Antibody variants against a halobacterial Fido domain protein

The starting design is an antibody Fv that sits across helices and a loop of a Fido domain-containing protein from Halobacteria. Every structure and outcome here is a computer prediction, with no lab measurement behind it.

Target sequence: MSGDIVYPSVGLVIDLHEQVVAEGDVTEPGVRSKNAVESALQYISEGFFGEVPETIHEKAVHLMRLLVAEHPFVDGNKRTALRTVVVFYMLNDYTFEYGDEVRALLHRFATTQADIDIETAVIYFRACTRRNR

Starting design: VH: QVQLVQSGAEVKKPGSSVKVSCKASGGSFSNHQISWVRQAPGQGLEYLGEVQPKNGFANYNKKFKGRVTITADKSTSTAYMELSSLRSEDTAVYYCARMGRKTKPGGDAFDYWGQGTMVTVSS VL: DVVMTQSPLSLPVTLGQPASISCRSSQSLRLSSSGTSLNWFQQRPGQSPRRLIYKVSNLDSGVPDRFSGSGSGTDFTLKISRVEAEDVGVYYCMQTFPYWATFGQGTKLEIK

A model of the two together, with the target as the first chain:
Amino acid sequence: MSGDIVYPSVGLVIDLHEQVVAEGDVTEPGVRSKNAVESALQYISEGFFGEVPETIHEKAVHLMRLLVAEHPFVDGNKRTALRTVVVFYMLNDYTFEYGDEVRALLHRFATTQADIDIETAVIYFRACTRRNR
Amino acid sequence: QVQLVQSGAEVKKPGSSVKVSCKASGGSFSNHQISWVRQAPGQGLEYLGEVQPKNGFANYNKKFKGRVTITADKSTSTAYMELSSLRSEDTAVYYCARMGRKTKPGGDAFDYWGQGTMVTVSS
Amino acid sequence: DVVMTQSPLSLPVTLGQPASISCRSSQSLRLSSSGTSLNWFQQRPGQSPRRLIYKVSNLDSGVPDRFSGSGSGTDFTLKISRVEAEDVGVYYCMQTFPYWATFGQGTKLEIK
Repeated sequence: MSGDIVYPSVGLVIDLHEQVVAEGDVTEPGVRSKNAVESALQYISEGFFGEVPETIHEKAVHLMRLLVAEHPFVDGNKRTALRTVVVFYMLNDYTFEYGDEVRALLHRFATTQADIDIETAVIYFRACTRRNR
Repeated sequence: QVQLVQSGAEVKKPGSSVKVSCKASGGSFSNHQISWVRQAPGQGLEYLGEVQPKNGFANYNKKFKGRVTITADKSTSTAYMELSSLRSEDTAVYYCARMGRKTKPGGDAFDYWGQGTMVTVSS
Repeated sequence: DVVMTQSPLSLPVTLGQPASISCRSSQSLRLSSSGTSLNWFQQRPGQSPRRLIYKVSNLDSGVPDRFSGSGSGTDFTLKISRVEAEDVGVYYCMQTFPYWATFGQGTKLEIK
């Protein structure tokens, strides 16, 4: 089996959240919904309703979006989501070299806006990644 | 060729539980999500949740506040939906349905439903 | 949660005439390059639901080509070019992103 994608565990995402909390001056700790983390990881790996993101970049965009939009943590959801995506790429031998646009994207994912252009976000992630080796 | 056969009708008292089975045949069981939908008399379709038989992962409609449990048994190719603390408004036909996978010809197209299980909750 | 709103809820139609059913979502369903997971189901009297259309506009196997689907974003339409007697029933739209299925209220199609 070639090309298998390595996914972060639920525990790894929670550990990354704890790091975000420890680094923040006033970041409130806590897991609001472990199920939200589990569902995001299930969606990108196995999918739902016959639908699964296909490329690592599609998977990464949806992982970031869901970890922000579903508010799995009391605080630090945007920083945890970004760090989780960085680690996700690293586990798969990529380096994610994002620019300032990622902050705007995280903000858009955090709002309740109805129309998010996933294809544009995927293009941005692809442009920001390089394969190690 | 794929067929979903559900357990028979149930009459239940308020406060009790019901467990409906959905046996799949004619295809791979573990690679397809099994979803549960109900329909109260004269009403529309309401989604209850799903299970992924491959790894046992399940999601539930938050409206039911933990009263629904959905499981799958790969060895018997059977999915189950259990609804606890039954109320009269839970009277409905309960359907299981299999969703295709995107990666197969017609995978997003095929929609197999069980025949439905009438659950009547009366005091 | 995504709310799906259908109109009309009751649709009396003369045999042979066209019918059109609208479905609107509370959020955009424009979620990936692979398409929008918006589906249409038909439930004939006394029967289990049957999928007609998947991913907005693709007809399910065995569905007559008088059925068509269109739309994007938040607005979707099911059309029947010429209604036949066998088309009597209730029609539901359903969205499936990301982990939830949400149905519209249903549109009851009847022959005048």

Binder residues carry H: for the heavy chain or L: for the light chain, and target residues have no prefix. Numbering runs sequentially along each chain, not by an antibody scheme.

The target's loop places F49 between the two antibody chains, against H:Q33, H:Y47, H:M99, L:T96 and L:A101. CDR-H2 lies along the stretch from E38 to F48, while the light chain reaches the helical residues H62, R65 and L66. Binder lysines pair with E46 and E51. Each trial is compared with the working design, the best one so far.

1. Q: Is the H:N55→L variant predicted to be a stronger or a weaker binder than the starting design? A: A far weaker one. In CDR-H2, H:N55 hydrogen bonds to Q42. Leucine is similar in size but has no amide to make that bond, which may explain the drop. The variant has no reliable pose to inspect, and asparagine stays.

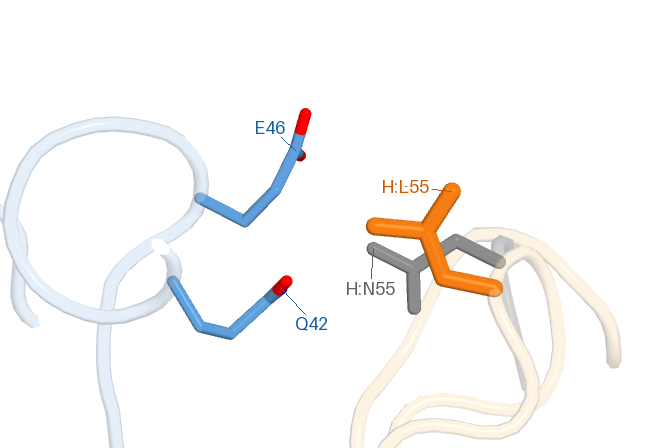
H:N55→L near Q42 and E46, with the old side chain in gray, the new one in orange and target residues in blue. Throughout, dashed lines are the polar contacts of just the one model drawn; the description keeps to bonds found in a majority of the models.

2. Q: Is complex formation predicted to be favoured or disfavoured by H:K102→A? A: Disfavoured. This CDR-H3 lysine makes a salt bridge with E51 and a backbone-to-backbone hydrogen bond with G50. Alanine could keep the backbone bond in principle, so the missing charge is the likelier cost, though the variant's placement is uncertain. The mutation is dropped.

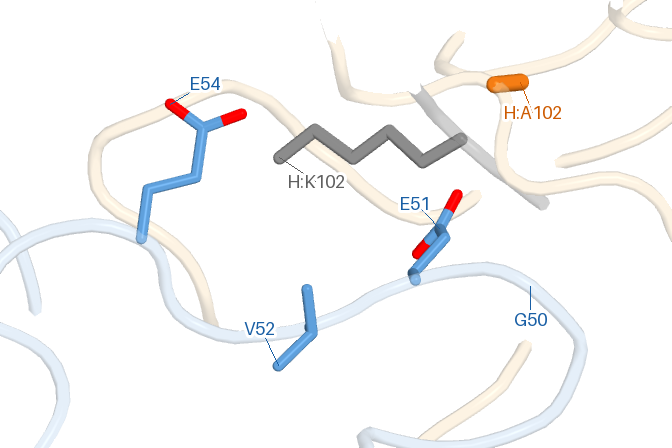
H:K102→A beside the target's G50, E51, V52 and E54.

3. Q: Would H:K102→Y make a stronger or a weaker candidate for binding? A: Weaker, the prediction suggests. Tyrosine offers bulk and a hydroxyl, but no positive charge for E51, and no clear pose emerges. Taken with alanine, this suggests that size cannot stand in for charge in the starting design. Lysine remains.

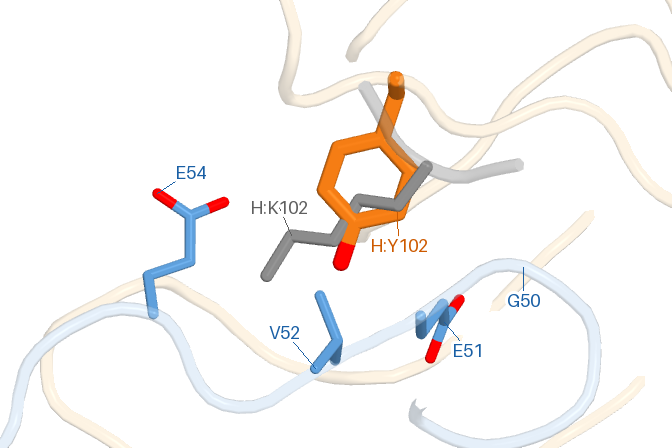
H:K102→Y with the target's G50, E51, V52 and E54.

4. Q: Does H:F57→S give a stronger or a weaker predicted binder than the working design? A: A weaker one. The CDR-H2 ring rests against E38, S39, Q42 and F48, spanning helix and loop. Serine is probably too small and polar to cover that surface, although its own contacts cannot be read with confidence. Phenylalanine is retained.

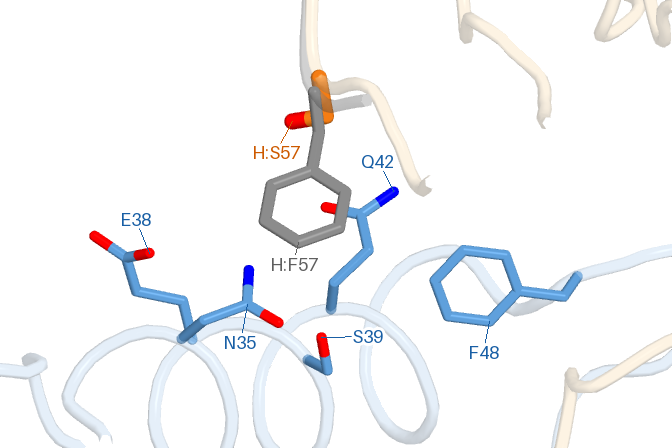
H:F57→S, overlaid on the earlier pose, near the target's E38, S39, Q42 and F48.

5. Q: Is H:R101→P expected to favour or disfavour the complex? A: It disfavours it. H:R101 in CDR-H3 only grazes E46 and G50, and the variant has no dependable pose, so contacts explain little. Proline restricts the backbone and may distort the loop. The working design is unchanged.

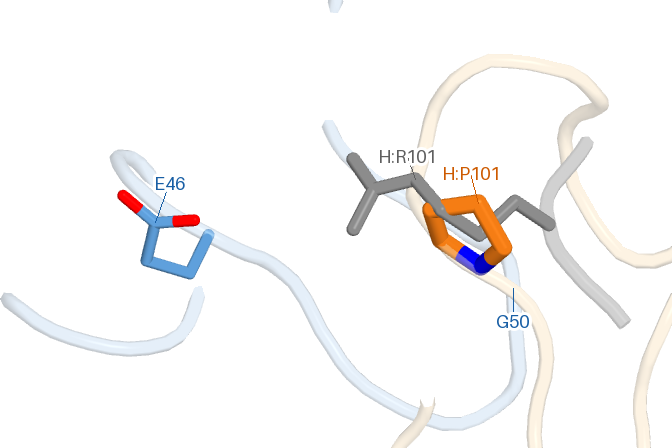
H:R101→P, overlaid on the earlier pose, beside the target's E46 and G50.

6. Q: Would the L:A101→F variant be a stronger or a weaker candidate? A: Much weaker, by prediction. This CDR-L3 alanine sets its methyl group against F49, which other binder residues already surround. A second ring probably takes up room that F49 needs. The variant cannot be placed reliably and is set aside.

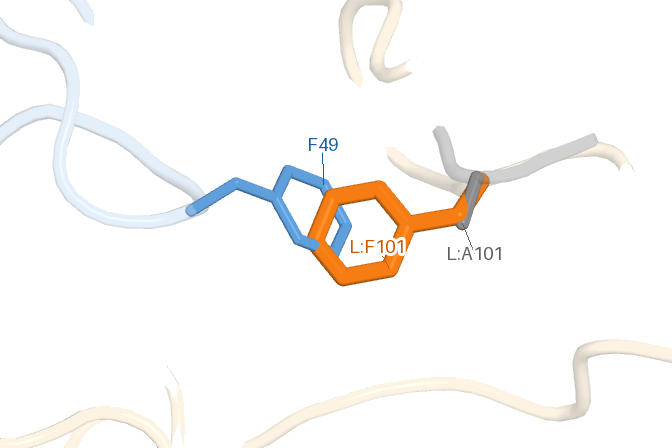
L:A101→F, overlaid on the earlier pose, next to the target's F49.

7. Q: Which better describes the H:D108→G variant, a stronger or a weaker predicted binder? A: A stronger one. The CDR-H3 aspartate has no consistent contact with the target. Glycine just brushes F49, but nearby H:F110 now settles against that ring too. Removing a charged side chain and freeing the backbone may let the loop fit more closely around F49. This becomes the working design.

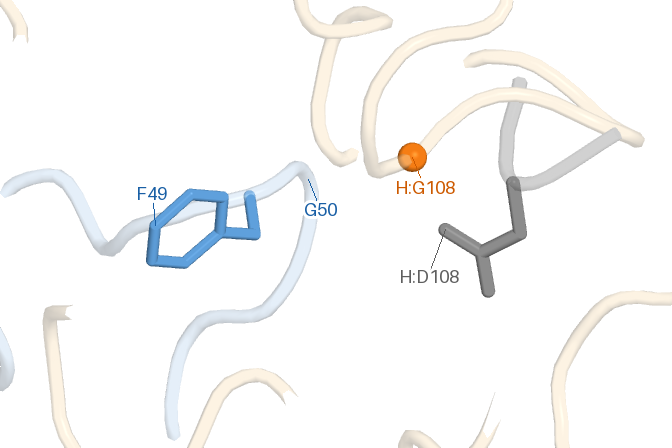
H:D108→G near the target's F49 and G50, with the earlier binder overlaid on the new pose.

8. Q: Do H:G108→F and L:S37→Y together favour or disfavour the modelled complex? A: They strongly disfavour it. Beforehand, H:G108 skims F49, and L:S37 in CDR-L1 skims E51. Aromatic rings may crowd the target's loop at these sites, but with two changes and no trustworthy pose, neither can be blamed alone. Both are dropped.

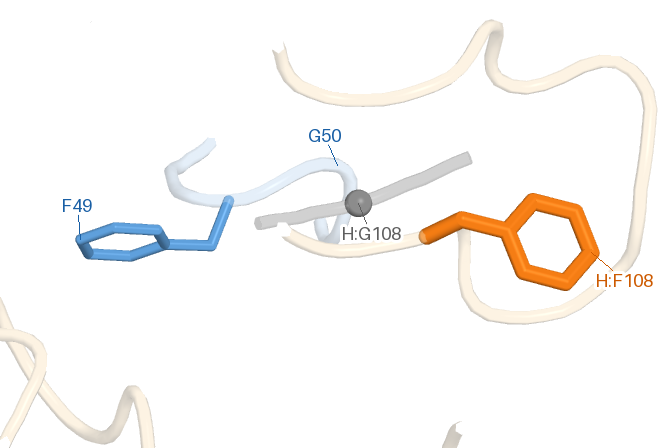
H:G108→F beside the target's F49 and G50.

9. Q: Would H:M99→S make a stronger or a weaker candidate for binding? A: Stronger, according to the prediction. At the base of CDR-H3, methionine and serine both lie against F49, so the contacts alone do not explain the gain. The shorter side chain may give the ring more room. Serine is carried forward.

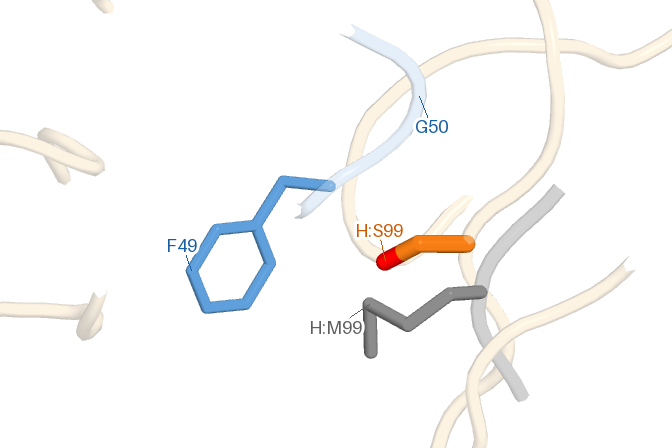
H:M99→S beside the target's F49 and G50.

10. Q: With L:S32→T and L:W100→T, is the binder predicted to be stronger or weaker? A: Stronger. In CDR-L1, L:T32 keeps glancing contacts with H62 and I118 and trades one with E51 for Y43. In CDR-L3, L:T100 only brushes F49, as tryptophan does. Elsewhere, the L:L31 backbone gains a hydrogen bond to R65, while H:Q52 loses its bond to Q42 and L:S28 loses its bond and packing with D115. The interface may be settling differently, but the credit cannot be divided. Both mutations join the working design.

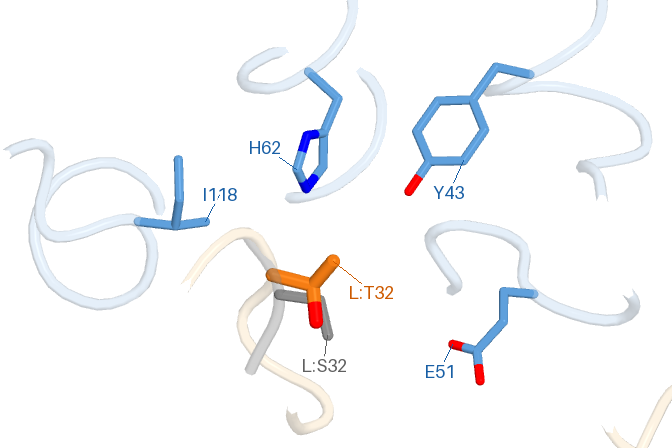
L:S32→T among the target's Y43, E51, H62 and I118.

11. Q: Is complex formation expected to be favoured or disfavoured by H:S99→R? A: Heavily disfavoured. Serine sits directly against F49, and arginine would bring a long, charged side chain into that snug, largely nonpolar space. No convincing pose emerges, but crowding would fit serine's advantage over methionine. Serine stays.

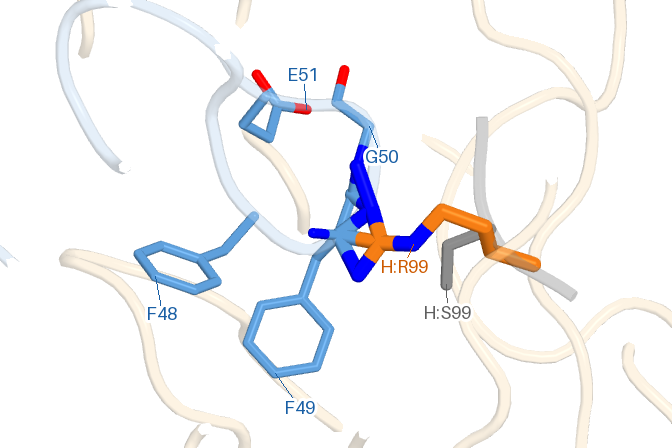
H:S99→R near the target's F48, F49, G50 and E51.

12. Q: Would L:S33→K with L:P98→W be a stronger or a weaker candidate? A: Far weaker, as modelled. In CDR-L1, lysine keeps serine's contact with E119 but loses its hydrogen bond to E58. In CDR-L3, tryptophan adds H62 and R65 to proline's contacts with Y43 and L66. Meanwhile, L:F97 leaves H62, and the hydrogen bonds from L:L31 to R65 and from H:E50 to the F49 backbone disappear. The large ring may displace its neighbours, though either mutation could be responsible. Neither is kept.

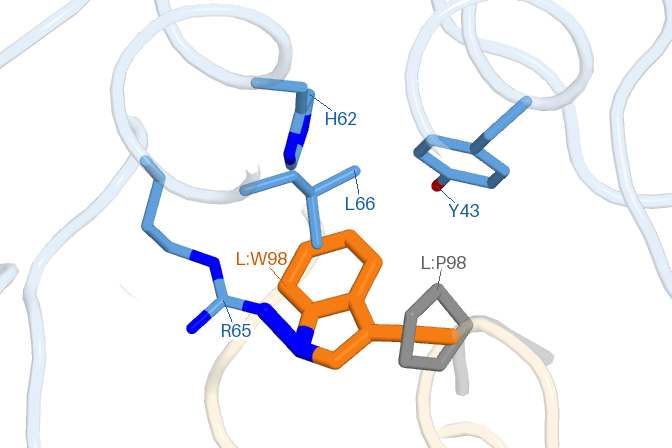
L:P98→W among the target's Y43, H62, R65 and L66.

13. Q: Do H:S99→W and L:L31→E give a stronger or a weaker predicted binder? A: A much weaker one. H:S99 touches F49, where tryptophan is plausibly too bulky. L:L31 in CDR-L1 bonds to R65 through its backbone, so an acidic side chain need not help, despite the opposite charges. The pose is uncertain and the two effects cannot be separated. The working design stands.

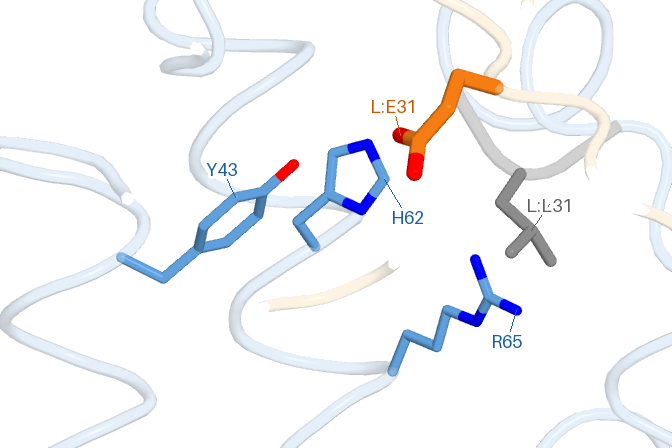
L:L31→E, overlaid on the earlier pose, near the target's Y43, H62 and R65.

14. Q: Does L:T96→M favour or disfavour the computed complex? A: It disfavours it. Both side chains meet F49 from CDR-L3, but the variant loses the L:L31 backbone bond to R65. The longer methionine may nudge the light chain out of position. Threonine remains.

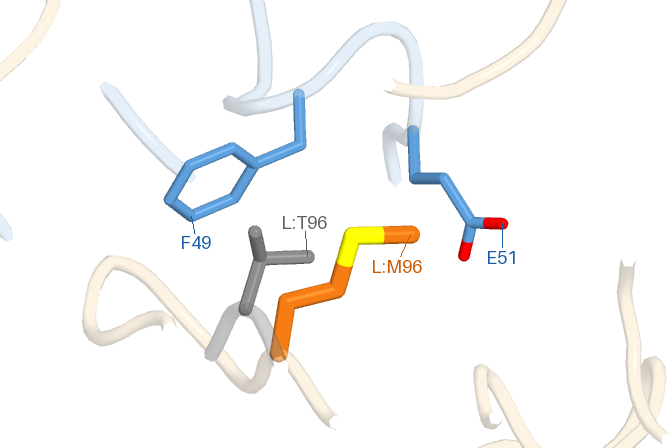
L:T96→M beside the target's F49 and E51.

15. Q: Would H:S35→F with H:K102→F make a stronger or a weaker candidate? A: Far weaker, the prediction indicates. H:S35 in CDR-H1 only grazes F49, and H:K102 has no stable target contact in this working design. The new rings press against F49 and G50, respectively. H:Q33 gains contact with F48 and shifts its hydrogen bond from the backbone of G50 to that of F49, and H:Q52 regains its bond to Q42. However, H:E50 loses both its packing and its hydrogen bond with F49. The added bulk seems to disturb the fit, though neither mutation is tested alone. Both are dropped.

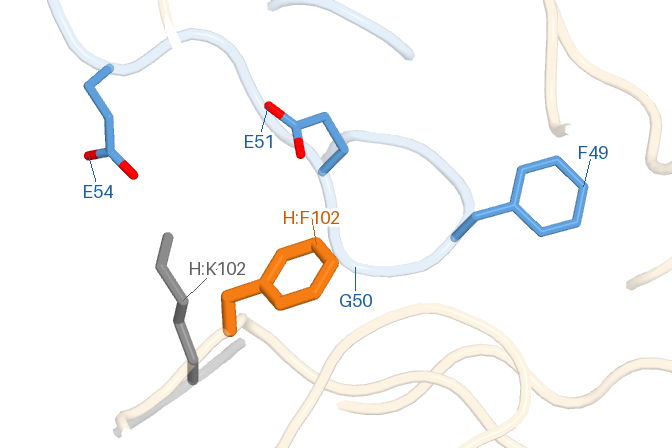
H:K102→F near the target's F49, G50, E51 and E54.

The best design overall comes from trial 10 and carries H:D108→G, H:M99→S, L:S32→T and L:W100→T. Its interface is modelled with confidence, and it is predicted to bind far better than the start.

Final design: VH: QVQLVQSGAEVKKPGSSVKVSCKASGGSFSNHQISWVRQAPGQGLEYLGEVQPKNGFANYNKKFKGRVTITADKSTSTAYMELSSLRSEDTAVYYCARSGRKTKPGGGAFDYWGQGTMVTVSS VL: DVVMTQSPLSLPVTLGQPASISCRSSQSLRLTSSGTSLNWFQQRPGQSPRRLIYKVSNLDSGVPDRFSGSGSGTDFTLKISRVEAEDVGVYYCMQTFPYTATFGQGTKLEIK

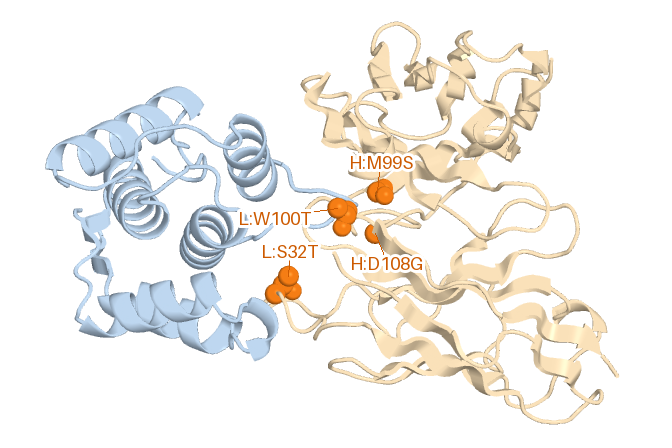
The final complex, with the target in pale blue, the binder in pale orange and side chains that differ from the start as orange spheres.

The predictions favour a binder that surrounds F49 without crowding it. H:Y47, H:E50, H:F110 and L:T96 line that site, with small residues preferred at H:S99 and L:A101 and glycine nearby at H:G108. In CDR-H2, they favour an aromatic ring at H:F57 and a hydrogen-bonding amide at H:N55 for Q42. On the light chain, L:F97, L:P98 and L:Y99 cover the helical surface, while L:S33 bonds to E58 and the L:L31 backbone to R65. Lysines at H:K54 and L:K55 pair with E46 and E51. H:K102 also fares best as lysine, although its salt bridge does not persist.

The changes to avoid are bulkier side chains around F49, proline at H:R101, and substitutions that remove the polar partners above. Extra contacts from large rings are no guarantee of better predicted binding when existing hydrogen bonds are lost along the way.